# An antibody Fv against a Bacillota metal-binding protein

The target, a metal-binding protein from Bacillota or possibly one domain of it: MNCEHLEQQLAELPLYGYFFLKTGELTFTDRVRWICQHECQMYGKTWACPPAVGTVEFCRSKCLAYPNVLLICTVTEVDDISDISATLATREEHEAVTRQVEAMVRAEGQEIYTLSTEACAICDSCAYPTGPCRHPERMHPCIESHGILLTQTAQECGVPFQYGDNVVTWFSMIFYRPQKVVPEM

The starting antibody Fv: VH: EVQLVESGGGLVKPGGSLRLSCAASGFTISSKQMHWVRQAPGKGLEWVSSISGYSSFTYYADSVKGRFTISRDNSGNSLFLQMNSLRVEDTAVYYCARMSFGRSPPDDPNNFANWGQGTLVTVSS VL: QSVLTQTPSASGTPGQRVTISCSGSRSNGIYAYAYWFQQFPGAAPQLLIYRDDNRASGVPARFSGSKSDTSASLAISGLRSEDEAHYYCAAYDFSLKRLVFGGGTKVTVL

Backbone model:
């Protein structure tokens, strides 16, 4: 992948940071999955969360099938980060930026797998478990559902995971590998 | 070579509207982060609005939010600023500017700042 | 408006070194790259320094930029009469999603 060309494109987007990492540098831990199961209100409720995403082992293996990951970060000022409604309202801009970055990485001849922080919030009520995802092209499984210790990765990249009481920080991970060439008919 | 040419300025009464245009050449405007910056007579530079590259994320200074709208024309390689409910304090020379503030490599010639010559907007009764 | 703080004026005699500072009041207001613009009376601003310390095409080597955590500097060594102008710093505030300018510095050549 031409990272220099991609960096020129990323500079035109409202990103706080982007970091080219090796998937092997990520920390996978069962403790993160435990938090999803015991402390997240969205457990068992969306296609982006456990158990829909599979076991920790399956999720780890799926991520490791991609040797590279692009971590992206956006930040947005709000009046008070503890206002959950106002904070969550900033998510859609981040997800729109993520989808633009996905398009850029795909244009570099890459096959991708994308995760975002937090549970999916596209639908008011998820079709899981009774029906298929209504927006499979837009849905990003949760980073934390895959057992990834995001706070450690953010610290290692020099990005505070939280900027105090008035700045929301969102992350996405775009795993990528060269797309197999399929001759055009 | 990169060029930016502003037009559409003029004299308007308070409460009126103007639409500024910026014709770009030498690069594709739709892929680039673009800005409007103004300068009141005898004053410094003031950022007005920005639009992101590759998408339509738009941002505005608090003083113009709700009154001004930035946009671009994919086919005409042009940037626009629609200015409504104009006030006397909006009187300024308006510049169109190309600048990328991302962390791209510094040797990209398309990431250098470029300014138009400016177009004067006078809001007076 | 958010602004970067610049000294309002600076002066020197031909051949001297003049330094202009630019500092932000927000923790992330200057963390982006700093840019410097030169503006002559009646003209549009022109890029002088981009991304902290890179000279724009055609800018003489006597102009140099530097940056620390929250402060950026423009230095003009070997000051010449044609350097008399206004100089503006700029940076991008990633959390407010906006470009911020300093108030400008008038450089006078004595």
């Amino acid at each position: 992948m031409n990272c220099e060309h991609l960096e020129q494109q990323l500079a035109e987007l409202p990103l706080y940071g982007y970091f080219f990492l090796k998937t092997g540098e990520l920390t996978f831990t069962d403790r993160v999955r435990w938090i999803c199961q015991h402390e997240c209100q969205m457990y068992g409720k969306t296609w982006a969360c456990p158990p829909a995403v599979g076991t920790v082992e399956f999720c780890r293996s799926k991520c490791l099938a991609y040797p590279n990951v692009l971590l992206i970060c956006t930040v947005t000022e709000v009046d008070d980060i503890s206002d959950i409604s106002a904070t969550l309202a900033t998510r859609e801009e981040h997800e729109a930026v993520t989808r633009q970055v996905e398009a850029m990485v795909r244009a570099e001849g890459q096959e991708i797998y994308t995760l975002s922080t937090e549970a999916c919030a596209i639908c008011d009520s998820c079709a899981y478990p009774t029906g298929p995802c209504r927006h499979p092209e837009r849905m990003h499984p949760c980073i934390e559902s895959h057992g990834i210790l995001l706070t450690q990765t953010a610290q290692e990249c020099g990005v505070p995971f939280q900027y105090g009481d008035n700045v929301v920080t969102w992350f996405s991970m775009i795993f990528y590998r060269p797309q197999k060439v399929v001759p055009e008919m | 070579e990169v060029q930016l040419v502003e037009s559409g300025g003029g004299l308007v009464k308070p409460g009126g509207s103007l639409r500024l245009s910026c014709a770009a050449s030498g690069f594709t405007i739709s892929s680039k982060q673009m800005h409007w910056v103004r300068q009141a007579p005898g004053k410094g530079l003031e950022w007005v609005s920005s639009i992101s590259g590759y998408s339509s994320f738009t941002y505005y200074a608090d003083s113009v939010k709700g009154r001004f709208t930035i946009s671009r024309d994919n086919s005409g390689n042009s940037l626009f600023l629609q200015m409504n409910s104009l006030r006397v304090e909006d009187t300024a020379v308006y510049y169109c500017a190309r600048m990328s503030f991302g962390r791209s490599p510094p040797d990209d010639p398309n990431n250098f700042a470029n300014w138009g010559q400016g177009t004067l907007v006078t809001v007076s009764s | 408006q958010s602004v970067l703080t610049q000294t309002p004026s600076a002066s020197g005699t031909p051949g001297q070194r003049v330094t202009i500072s630019c500092s932000g009041s927000r923790s992330n207001g200057i963390y982006a790259y700093a840019y410097w613009f030169q503006q002559f009376p009646g003209a549009a601003p022109q890029l002088l320094i981009y991304r902290d310390d890179n000279r724009a095409s055609g800018v003489p080597a006597r102009f140099s930029g530097s940056k620390s955590d929250t402060s950026a500097s423009l230095a003009i060594s070997g000051l010449r009469s044609e350097d008399e102008a206004h100089y503006y710093c700029a940076a991008y505030d990633f959390s407010l999603k906006r470009l911020v300018f300093g108030g400008g510095t008038k450089v006078t050549v004595l």

The site spans helical stretches around Glu12 and Val97, the loop at Pro14, and strands carrying Tyr16 and Glu77. Antibody residues are prefixed H: or L: for the heavy or light chain and numbered sequentially along each; unprefixed residues are the target's. Every structure and outcome here is computed, and none is measured. We compare each mutant with the baseline, the best design so far.

## CDR-L3 and CDR-H3

We begin with tyrosine in place of L:Lys97, which rests on Pro14 and hydrogen-bonds to Thr76 and the Val75 backbone. This mutant is predicted to bind far worse. Tyrosine keeps the other contacts but loses the bond to Thr76, suggesting that a flexible amine suits this polar spot better than a ring.

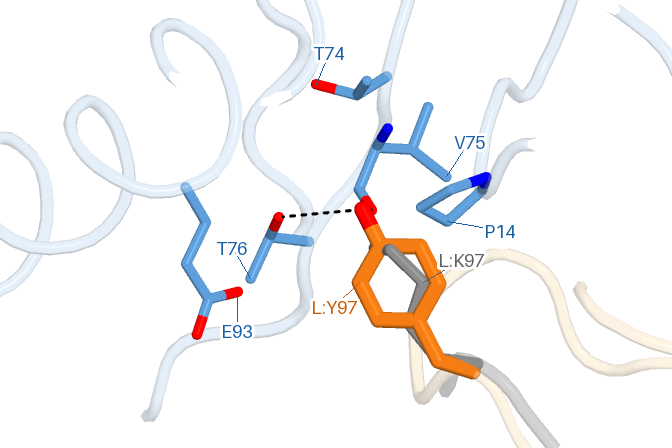
Tyrosine in place of L:Lys97 near Pro14, Val75 and Thr76, with the old side chain gray, the new one orange and target residues blue. Only one of the repeated predictions is pictured each time, with dashes for its possible hydrogen bonds; the description keeps to bonds found in a majority of the models.

Now take isoleucine in place of H:Arg103, which lies against Tyr18 and hydrogen-bonds to it and to the Tyr16 backbone. Binding is expected to increase, and this becomes the baseline. Isoleucine settles against Tyr16 and Gly17, while H:Gly102 loses its backbone bond to Ala11. A compact hydrophobic side chain may fit this strand well enough to repay the lost bonds.

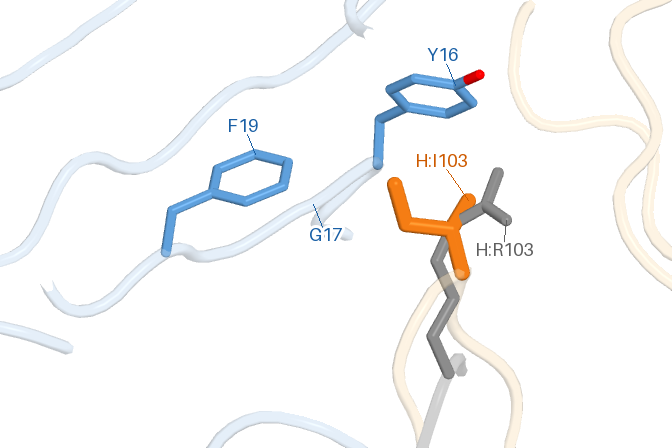
Isoleucine in place of H:Arg103, with Tyr16, Gly17 and Phe19.

Next comes phenylalanine in place of H:Asp108, which only grazes Gln8. The model predicts a loss of affinity. The ring reaches Glu7 and Gln8, but these polar partners probably offer it little.

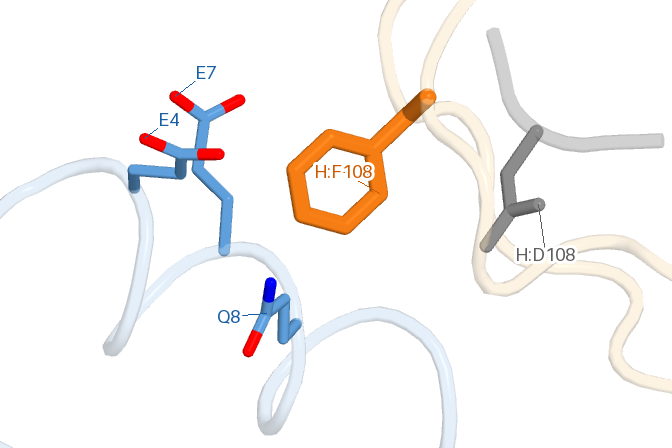
Phenylalanine in place of H:Asp108, with Glu4, Glu7 and Gln8.

## Around CDR-H1 and CDR-H2

Here we have arginine in place of both H:Ser52, which brushes Glu12 and Pro14, and H:Tyr59, which contacts Pro14 and hydrogen-bonds to Glu93. The predicted outcome is a large loss of binding. No reliable bound structure emerges. Crowding could outweigh any attraction to the glutamates, though we cannot blame either substitution alone.

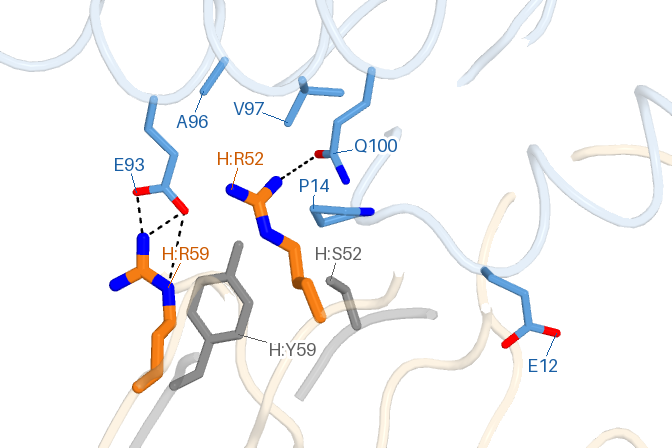
Arginine in place of H:Ser52 and H:Tyr59, near Glu12, Pro14 and Glu93.

Consider arginine in place of H:Ser31, at the fringe of Glu12. This mutant is modelled to bind worse. Arginine stays just as peripheral and forms no salt bridge; the contacts do not explain the decline.

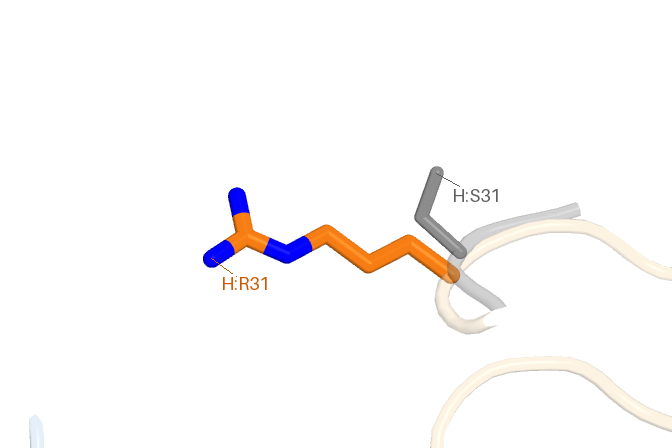
Arginine in place of H:Ser31, with no target residue close enough to draw.

We pair leucine in place of H:Ser55, which touches Gln100, with valine in place of L:Gly29, which has no steady target contact. Binding is expected to fall sharply. Leucine adds Leu13, Ala96 and Val97, but H:Phe57 loses Ala96 and Val97, and H:Tyr59 loses Pro14. Leucine may be displacing its neighbours, although the valine, still without steady contact, could also contribute.

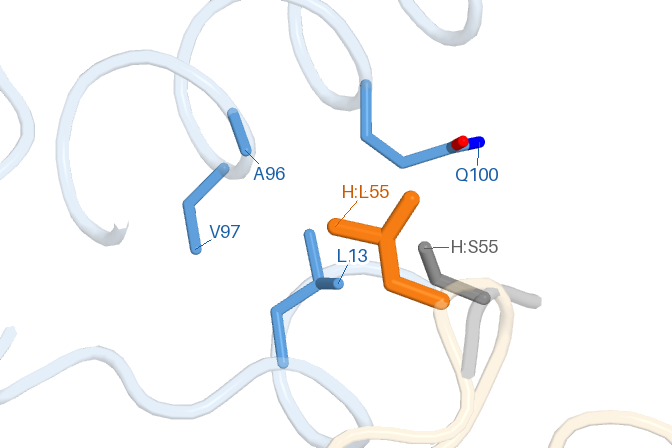
Leucine in place of H:Ser55, with Leu13, Ala96, Val97 and Gln100.

What about alanine in place of H:Gly53, whose backbone hydrogen-bonds to that of Glu12? We get a large loss in predicted affinity, and the model cannot place the antibody with confidence. Such a close backbone approach may leave no room even for a methyl group.

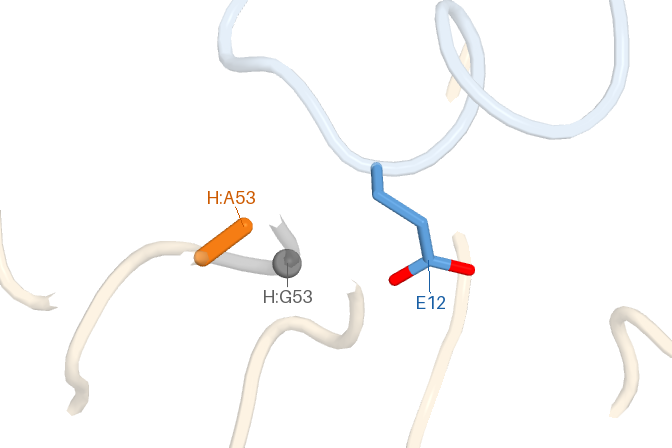
Alanine in place of H:Gly53, beside Glu12.

We turn to leucine in place of H:Phe57, whose ring covers Pro14, Ala96 and Val97. The computed result is much weaker binding. Leucine only skims that patch, while H:Tyr54 loses Glu12 and H:Tyr59 loses Pro14. The shape of the phenyl ring seems to matter beyond its hydrophobicity.

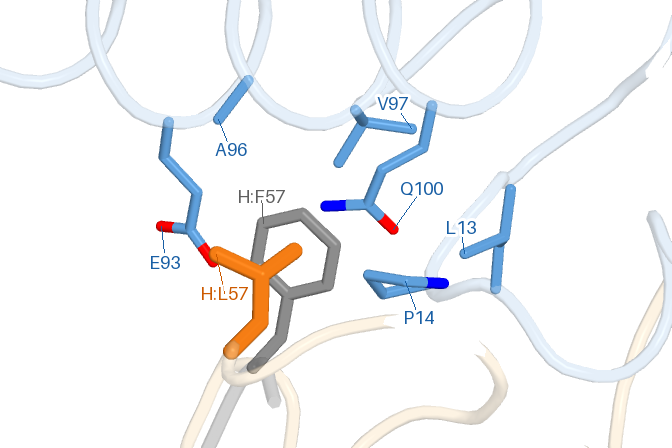
Leucine in place of H:Phe57, with Pro14, Ala96, Val97 and Gln100.

Over the same patch, take tryptophan in place of H:Phe57. This mutant is predicted to bind far worse, with no dependable binding arrangement. With both smaller and larger side chains faring poorly, we infer a close fit around phenylalanine.

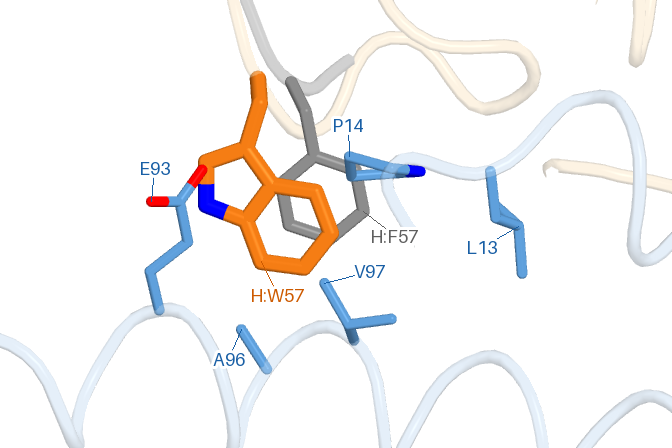
Tryptophan in place of H:Phe57, laid onto the baseline pose near Pro14, Ala96 and Val97.

## The target's first helix and nearby strands

Now we combine asparagine in place of H:Pro105, which grazes Tyr18, with arginine in place of H:Pro106, which rests on Gln8. Binding is expected to drop steeply. Asparagine reaches Phe19 and the Phe20 backbone, and arginine meets Cys3 and Phe20 and forms a salt bridge with Glu7. But H:Gly53 loses its bond to Glu12, and other CDR-H2 contacts go too, so the rearranged loop may gain its grip at CDR-H2's expense.

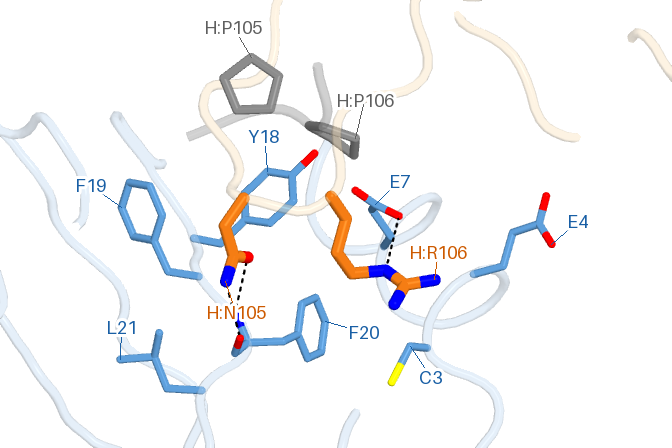
Asparagine in place of H:Pro105 and arginine in place of H:Pro106, with Cys3, Glu7, Phe19 and Phe20.

Back at the backbone bond to Glu12, we have glutamate in place of H:Gly53. Predicted affinity suffers a large loss, and the pose is unresolved. Charge repulsion is possible, but since alanine fares similarly, lack of room is the simpler explanation.

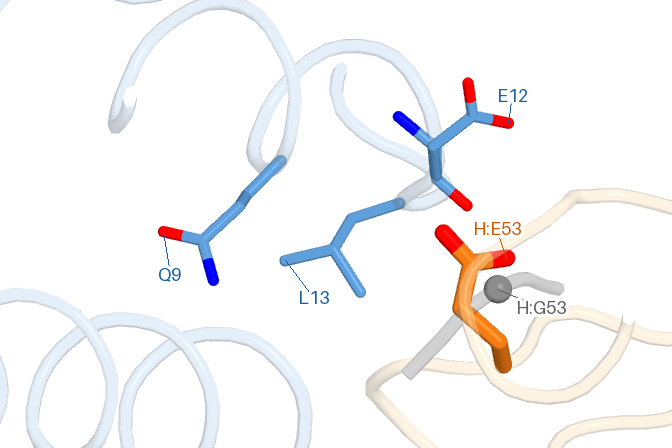
Glutamate in place of H:Gly53, laid onto the baseline pose near Gln9, Glu12 and Leu13.

Asparagine in place of H:Pro105, beside Tyr18, now comes with proline in place of L:Ser95, which touches Glu77 and bonds to its backbone. The predicted outcome is a gain in binding, and both substitutions join H:Ile103 in the baseline. Asparagine hydrogen-bonds to the Ala11 backbone, and H:Ile103 gains a backbone bond to Tyr16. Proline keeps the Glu77 bond and adds contact with Val75, Thr76 and Val167. A stiffer CDR-L3 and a new polar anchor could each help; we cannot divide the credit.

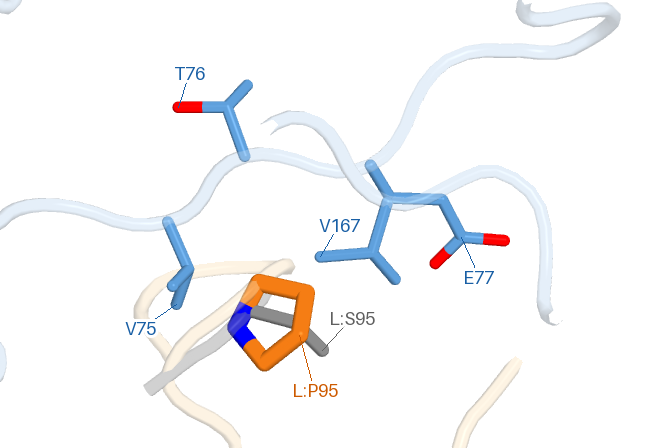
Proline in place of L:Ser95, with Val75, Thr76, Glu77 and Val167.

## Along CDR-H3

On this baseline we revisit phenylalanine in place of H:Asp108, which now has no steady target contact. The mutant is modelled to bind far worse. The ring meets Glu7, the pose shifts, and CDR-H2 loses contacts with Gln100 and Pro14. Again, an aromatic group appears ill suited to this acidic edge.

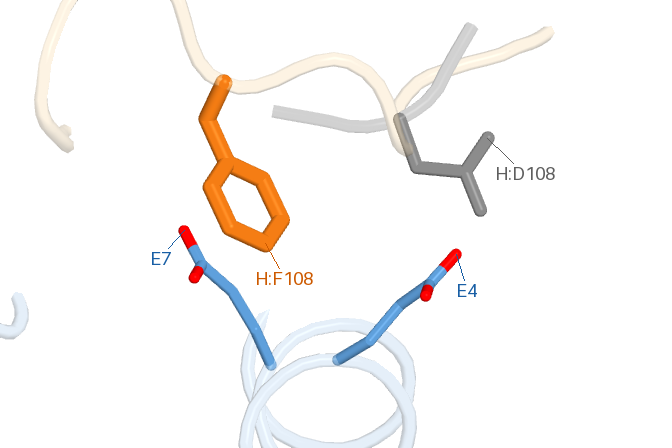
Phenylalanine in place of H:Asp108, with Glu4 and Glu7.

Take that same substitution together with arginine in place of H:Pro106, which now leans on Glu7. Binding is expected to decrease greatly. Arginine reaches Cys3, Glu7 and Phe20, and phenylalanine meets Glu4 and Glu7, while H:Ser55 and H:Phe57 lose Gln100. The phenylalanine alone is already costly, so we can say only that arginine does not rescue it.

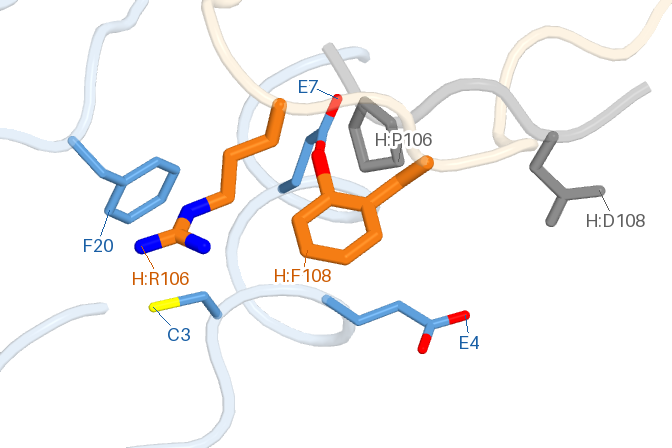
Arginine in place of H:Pro106 and phenylalanine in place of H:Asp108, with Cys3, Glu4, Glu7 and Phe20.

Next is valine in place of H:Gly102, which lightly touches Leu15 and Tyr16. The model shows a loss of affinity. Valine contacts Ala11, Leu15, Gly17 and Tyr18, but H:Ser104 loses Gly17 and a backbone bond to Tyr18. Glycine probably lets the loop lie properly along the strand.

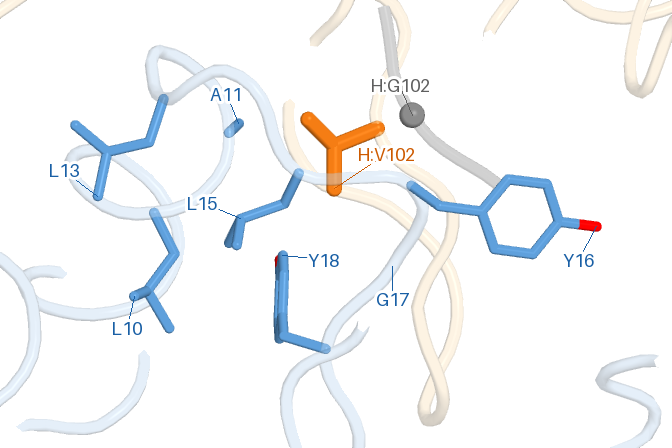
Valine in place of H:Gly102, with Ala11, Leu15, Gly17 and Tyr18.

We then combine valine in place of H:Gly102 with glutamate in place of H:Ser31, still at the edge of Glu12. The computed outcome is weaker binding. Glutamate stays peripheral, valine meets Ala11, Leu15 and Tyr18, and H:Asn105 loses its bond to Ala11. The valine could account for this decline by itself.

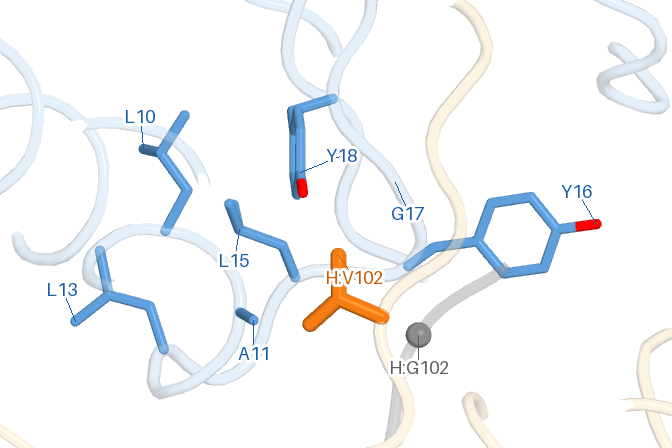
Valine in place of H:Gly102, with Ala11, Leu15, Tyr16 and Tyr18.

Consider valine in place of H:Pro106, the residue against Glu7. This mutant is predicted to bind far worse. Valine keeps Glu7 and adds Phe20, but H:Phe57, H:Tyr59 and H:Ser104 lose Gln100, Pro14 and Gly17, respectively. Every mutant lacking this proline fares poorly, which suggests that its ring holds the loop in shape.

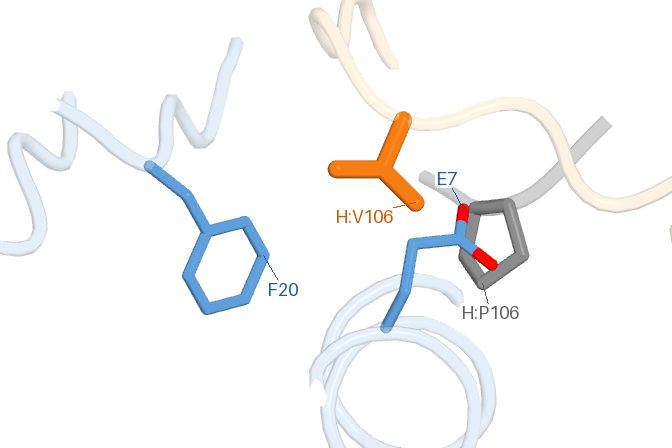
Valine in place of H:Pro106, with Glu7 and Phe20.

## What this target wants

The best design carries H:Ile103, H:Asn105 and L:Pro95. It is predicted to bind better than the start, with a confidently modelled interface.

Its sequence: VH: EVQLVESGGGLVKPGGSLRLSCAASGFTISSKQMHWVRQAPGKGLEWVSSISGYSSFTYYADSVKGRFTISRDNSGNSLFLQMNSLRVEDTAVYYCARMSFGISNPDDPNNFANWGQGTLVTVSS VL: QSVLTQTPSASGTPGQRVTISCSGSRSNGIYAYAYWFQQFPGAAPQLLIYRDDNRASGVPARFSGSKSDTSASLAISGLRSEDEAHYYCAAYDFPLKRLVFGGGTKVTVL

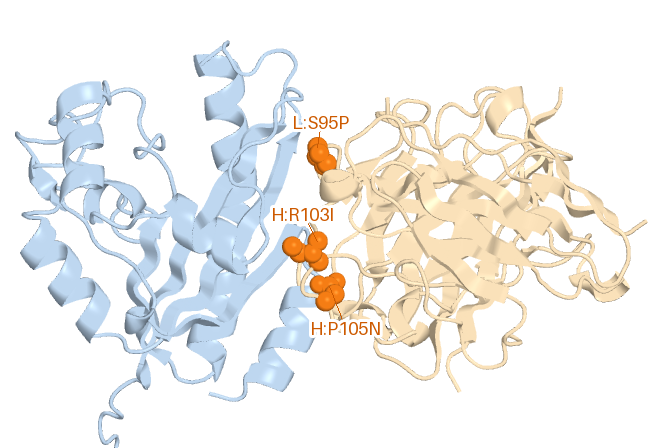
The final complex, with the target pale blue, the binder pale orange and side chains that differ from the start as orange spheres.

The predictions favor a close approach to Glu12, with glycine at H:53 bonding to its backbone and H:Arg98 supplying a salt bridge. The patch of Pro14, Ala96 and Val97 wants phenylalanine at H:57, flanked by small H:Ser55 and by H:Tyr59, which bonds to Glu93.

Along Tyr16 to Phe19, they favor glycine at H:102, hydrophobic isoleucine at H:103 and backbone hydrogen bonds, with proline kept at H:106. Asparagine at H:105 and proline at L:95 are favored as a pair, and lysine at L:97 supplies the bond to Thr76.

They disfavor side chains at either heavy-chain glycine tested, an aromatic ring at H:108, and arginine at H:31. Above all, avoid adding local contacts that loosen CDR-H2's modelled hold on the target.